Nanobody mutations against a bacterial metal-sulfur cluster assembly factor

Target sequence: MLSKDELLELIRPVIDPEVGFSIVDMGLIYEAAHNEDGTVNVTMTLTTPMCPLGPQIADEVVATLEKHPDISQATLQWSFSPSWNPATMASDEVKWAMGIFS

Starting nanobody sequence: QVQLQQSGGGLVQAGGSLRLSCAASGRTSSIARMGWFRQAPGKEREFVGGIEIEDGEITYADSVRGRFTISRDDAKATVYLQMNSLKPEDTAVYYCATRLKGRPGVPLSGLNIWGQGTQVTVSS

The site on the assembly factor had two parts: a helical patch of D92, E93, W96, A97 and M98, followed by loop residues G99 and F101, and a separate loop running from P17 to F21. The starting nanobody surrounded target W96 with R33 from CDR1, F37 and F47 from the framework, and A97, T98 and R99 from CDR3. Further along CDR3, L108 and S109 made backbone hydrogen bonds to target V19.

Residues are numbered sequentially along each chain, without an antibody numbering scheme. All structures and binding effects described here were computed, and none was measured. Every mutation was in the nanobody, and each design was built on and compared with the baseline, meaning the best design up to that point.

1. R33N/G35Y/E52Y/L108A ranked far lower than the starting nanobody. R33 had hydrogen-bonded to the backbone of target W96, while L108 lay against target V19 and M98. Both replacements were shorter, and the tyrosines added bulk at positions that had only grazed the target. The model could not place the variant reliably, so the damage could not be traced to one mutation.

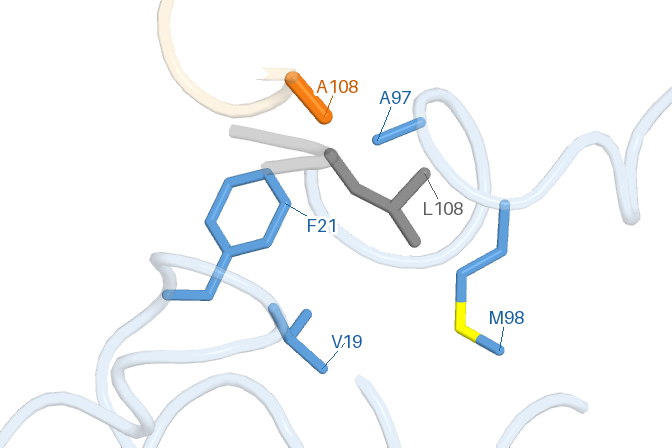
L108A laid onto the baseline pose near target V19, F21, A97 and M98, with the old side chain gray, the new one orange and the target's residues blue. Each close-up shows one of several predicted models, with close polar atoms joined by dashes; the text counts only contacts that most of the models share.

2. G35S/G50D/E52G/N112R was much less likely to bind, by the model. No dependable pose emerged. Nanobody G35 and G50 sat just beside target W96, where added polar side chains may have been hard to accommodate. Arginine at 112 might seem a natural partner for target E93, whose backbone N112 had bonded, but any benefit was invisible in this combination.

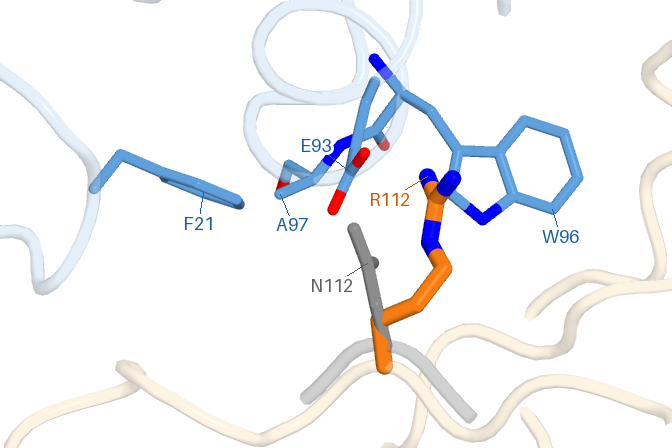
N112R laid onto the baseline pose, with target F21, E93, W96 and A97.

3. P107A/L108Y was predicted to destabilize the complex severely. These CDR3 residues faced the target loop around V19, P107 loosely and L108 closely. Alanine removed the proline's restraint on the backbone, and tyrosine put a large ring where leucine had fitted. Either could explain why the model found no convincing arrangement.

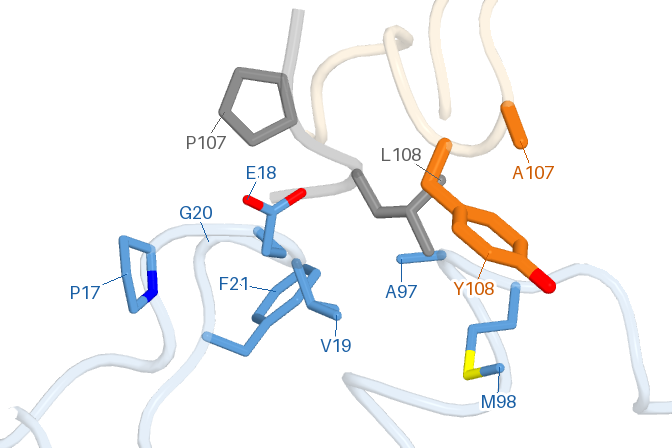
P107A and L108Y beside the target's P17–F21 loop, A97 and M98.

4. G50M/A97W ranked far below the baseline. The model again failed to settle on a pose. Nanobody A97 had rested directly against target W96, with G50 nearby, so enlarging both probably took up the space that the target's indole ring needed.

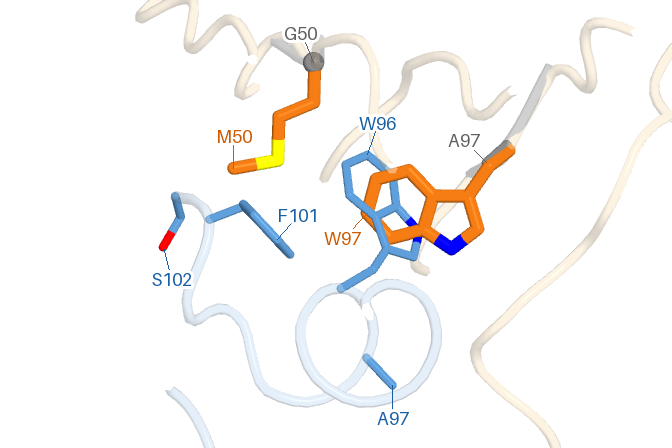
G50M and A97W laid onto the baseline pose, with target W96, A97, F101 and S102.

5. M34R/S109G/N112V was predicted to stabilize the complex and became the baseline. Glycine at 109 kept the backbone hydrogen bond to target V19 but gave up the serine's contacts with G20 and F21. Valine at 112 lost the bond to target E93 and sat loosely among the nonpolar F21, W96 and A97, while position 34 remained marginal. Nanobody L108 traded its packing on target V19 for F21 and A97, P107 gained contact with G20, and T98 lost its bond to W96. Removing two polar side chains may have let CDR3 settle better on this hydrophobic surface, despite the lost hydrogen bonds.

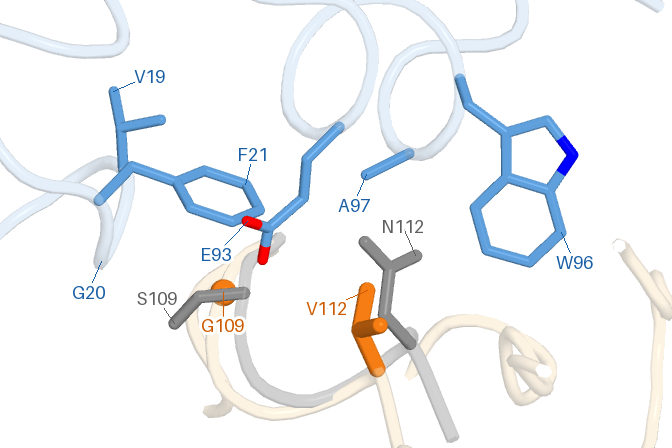
S109G and N112V with target V19, G20, F21, E93, W96 and A97.

6. A97K/P107L/L108W made binding far less likely, by the model. It yielded no trustworthy pose. Lysine brought a long, charged side chain to the spot against target W96, and tryptophan was probably too large for the leucine's niche among target F21, A97 and M98. The effect of replacing P107, which had lain on target V19 and G20, could not be separated from these.

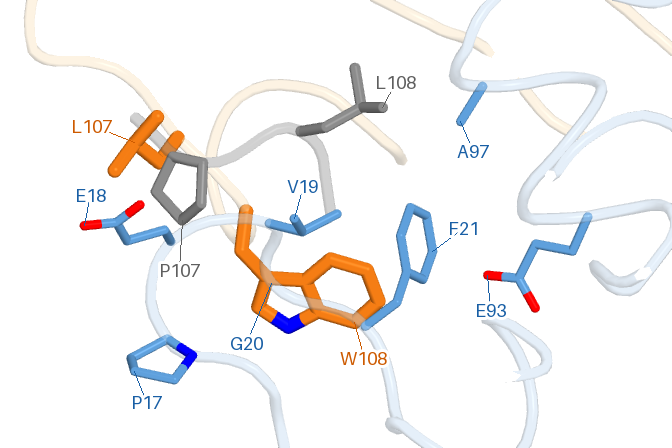
P107L and L108W laid onto the baseline pose, with the target's P17–F21 loop, E93 and A97.

7. R34I/A97I/R99I ranked much lower. The isoleucines at 97 and 99 preserved the packing on the target helix, and position 34 stayed peripheral. Only the hydrogen bond from R99 to the backbone of target A97 disappeared, so the contacts did little to explain so large a drop. Strain from branched side chains beside target W96 was one possibility.

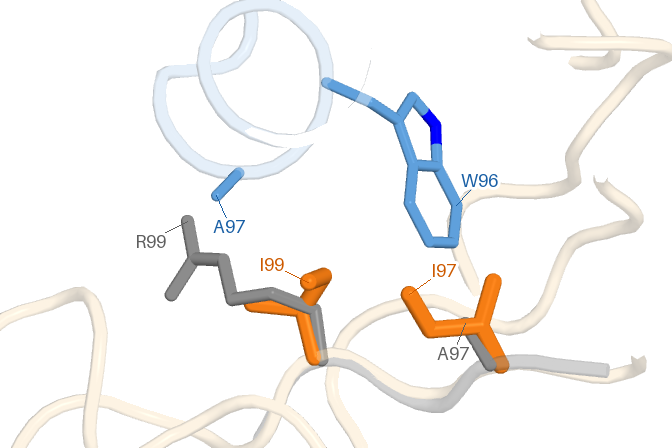
A97I and R99I next to target W96 and A97.

8. With R34M/G35R/P107I/L108P, the complex was predicted to be greatly destabilized. The nanobody could not be positioned with confidence. Arginine at 35 introduced bulk and charge close to target W96. Proline at 108, having no backbone NH, may also have disrupted the main-chain pairing with target V19.

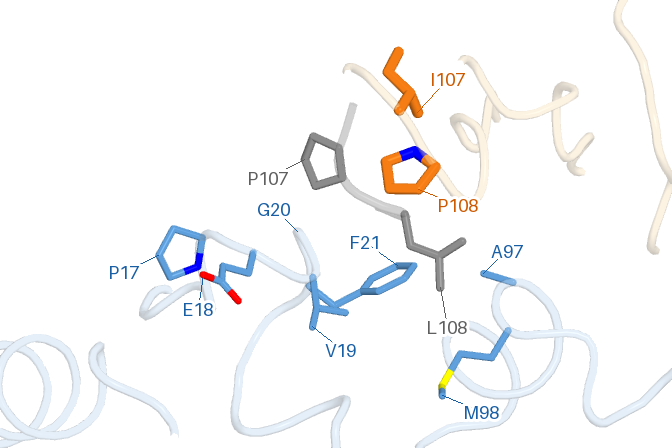
P107I and L108P laid onto the baseline pose, with the target's P17–F21 loop, A97 and M98.

9. R34E/A97L/G109S/V112I ranked lower than the baseline. The restored serine regained its contacts with target G20 and F21, although nanobody P107 lost its packing on G20. I112 pressed on target W96 and A97, L97 still met W96, and E34 hardly reached it. The added contacts brought no net benefit, perhaps because three larger side chains crowded an already close fit.

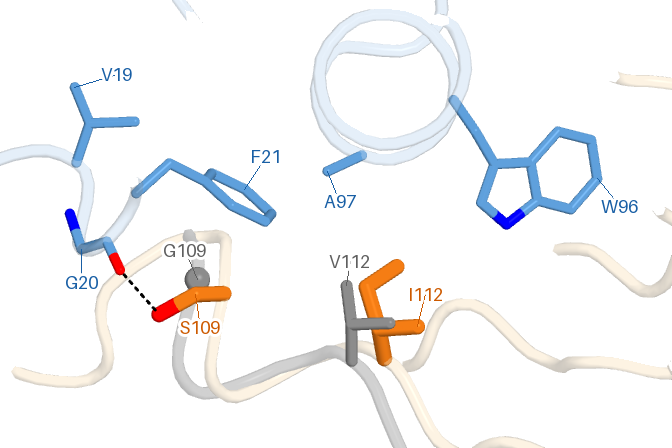
G109S and V112I with target V19, G20, F21, W96 and A97.

10. By the model, R33Q/E57H was far less likely to bind. No reliable pose remained. Nanobody E57 had only brushed target S102, whereas R33 had both packed on W96 and bonded to its backbone. That made the change at 33 the likelier cause, though it was not tested alone.

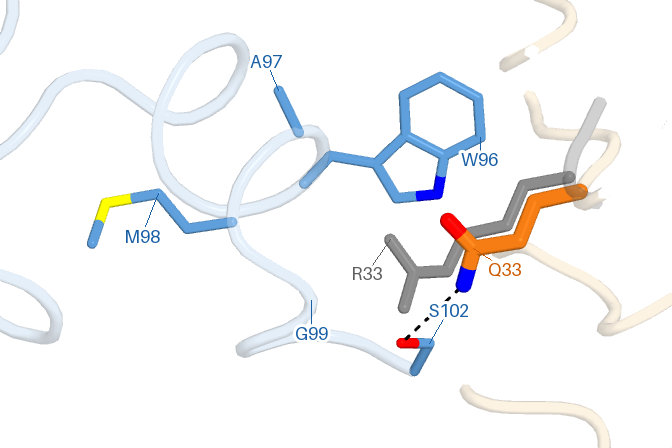
R33Q near target W96, A97, M98, G99 and S102.

11. T59S/T98S/R99Y/G109R was predicted to destabilize the complex substantially. Y99 reproduced the arginine's contacts and S98 stayed marginal, but S59 in CDR2 lost the hydrogen bond to target F101. R109 kept the backbone bond to target V19 and lay across G20 and F21, just as nanobody P107 and L108 lost their respective packing on those residues. A side chain at 109 may therefore have competed with its own neighbors.

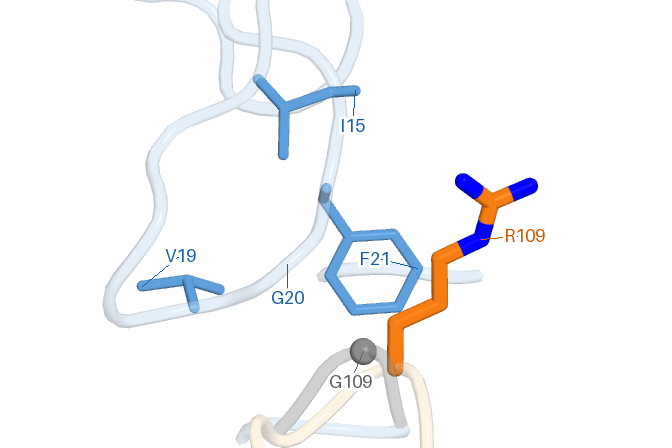
G109R with target I15, V19, G20 and F21.

12. E54D/R99L ranked higher and became the new baseline. Position 54 in CDR2 made no lasting target contact with either residue. Leucine at 99 gave up the hydrogen bond to target A97 but still covered W96 and A97, plausibly suiting their nonpolar surfaces without the cost of shielding a charge. Nanobody V112 now packed on target F21, and T59 exchanged its bond to F101 for packing. The result also suggested that losing the bond from 99 had not been the main problem in design 7.

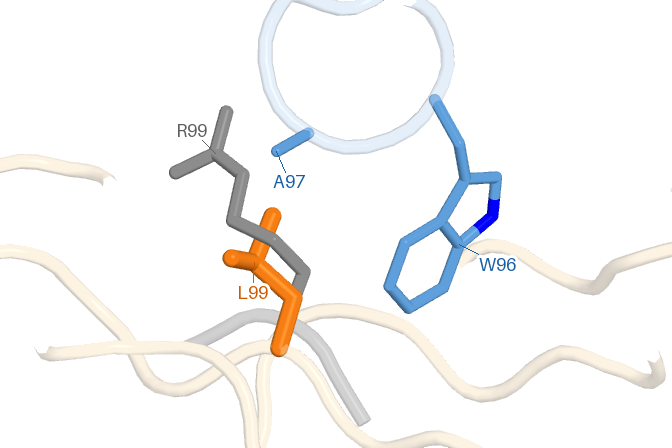
R99L against target W96 and A97.

13. R33E/R34V/T98Y/P107L ranked about level with the baseline and was not carried forward. Despite the charge reversal, E33 packed on target W96 and made a hydrogen bond to it. L107 extended the proline's contacts to target E18, while positions 34 and 98 remained at the fringe. Nanobody E52, L108 and V112 gained contacts with target S102, V19 and W96, respectively, without improving the rank. Neither R33 nor P107 was indispensable in this combination.

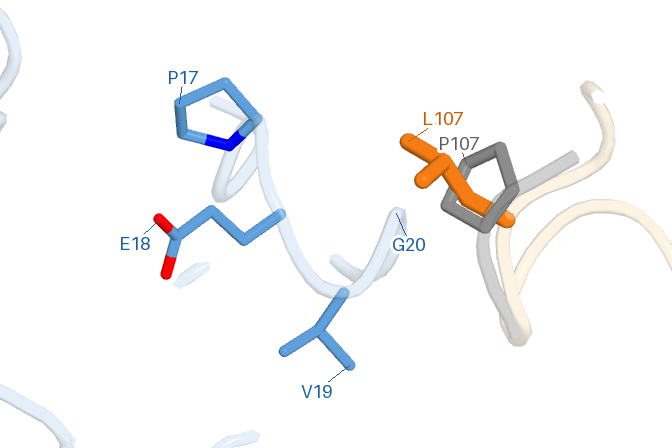
P107L alongside target P17, E18, V19 and G20.

14. A32L/G102P/R103I/G110R was more likely to bind, by the model, and took over as the baseline. Nanobody positions 32, 102 and 103 had no persistent target contact before or after, and 110 only skimmed target G20. Elsewhere, R33 gained a hydrogen bond to the backbone of target A97 and V112 packed on W96, while T59 and P107 lost packing on F101 and G20. The benefit was presumably indirect, perhaps through stiffening of CDR3 as two glycines were replaced, but the contacts did not establish a cause.

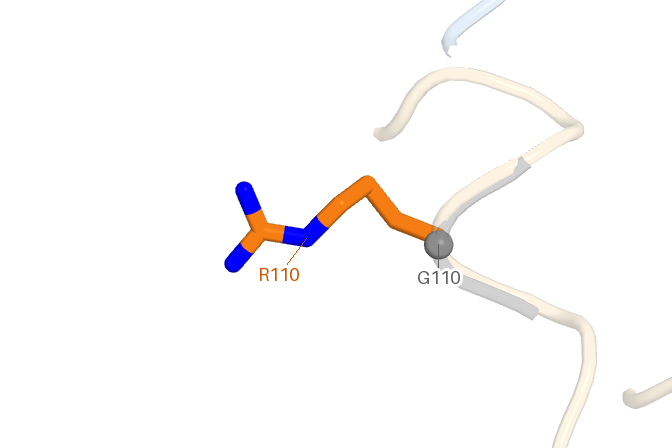
G110R, with no target residue close enough to be drawn.

15. T59L/A97L/L108P ranked far lower. L59 gained packing on target F101, and L97 reached E93 as well as W96. P108, however, packed only on target V19, losing both the backbone hydrogen bond and the contacts with F21, A97 and M98. Nanobody V112 also came off target W96. These central losses probably outweighed the gains.

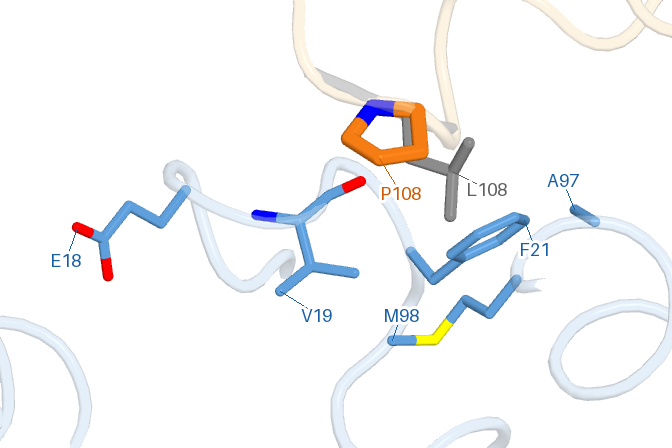
L108P with target E18, V19, F21, A97 and M98.

16. R34L/L99M/L108Y/V112L was predicted to destabilize the complex strongly. M99 and L112 kept their predecessors' partners, and L34 remained peripheral. Y108 retained the backbone bond to target V19 and its packing on M98 but lost F21 and A97, while framework W114 lost its bond to target E93. This suggested that the fit of the side chain at 108 mattered along with its backbone pairing.

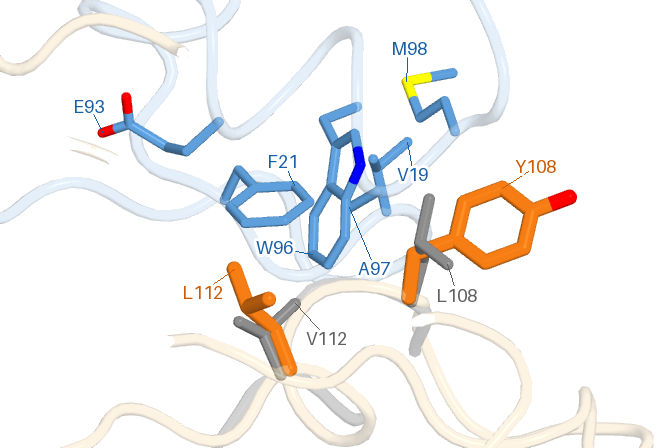
L108Y and V112L with target V19, F21, E93, W96, A97 and M98.

Design 14 was the best overall, ranking far above the starting nanobody with a confidently predicted interface. It combined M34R/S109G/N112V, E54D/R99L and A32L/G102P/R103I/G110R.

Final nanobody sequence: QVQLQQSGGGLVQAGGSLRLSCAASGRTSSILRRGWFRQAPGKEREFVGGIEIDDGEITYADSVRGRFTISRDDAKATVYLQMNSLKPEDTAVYYCATLLKPIPGVPLGRLVIWGQGTQVTVSS

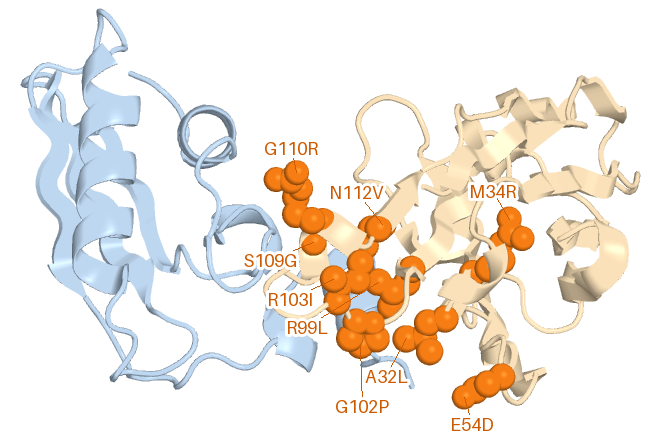
The whole final complex, with the target pale blue, the nanobody pale orange and the side chains that differ from the start as orange spheres.

The predictions favored a close, largely hydrophobic enclosure for target W96. On the nanobody, that meant aromatic F37 and F47, a small alanine at 97, leucine at 99 and valine at 112, with R33 bonding to the target backbone and W114 meeting target E93. The framework aromatics were never varied, so their role was inferred from contacts alone. At the target's V19 loop, the model favored backbone pairing through nanobody positions 108 and 109, with leucine at 108 fitting among target F21, A97 and M98, and glycine at 109 leaving it room.

The predictions argued against enlarging nanobody G35, G50 or A97, or replacing L108, since every design that did so ranked lower. Positions 34 and 107 appeared more tolerant. Because mutations always came in groups, these preferences remained inferences, but for this target the model generally favored well-fitted nonpolar side chains over added bulk or extra hydrogen bonds.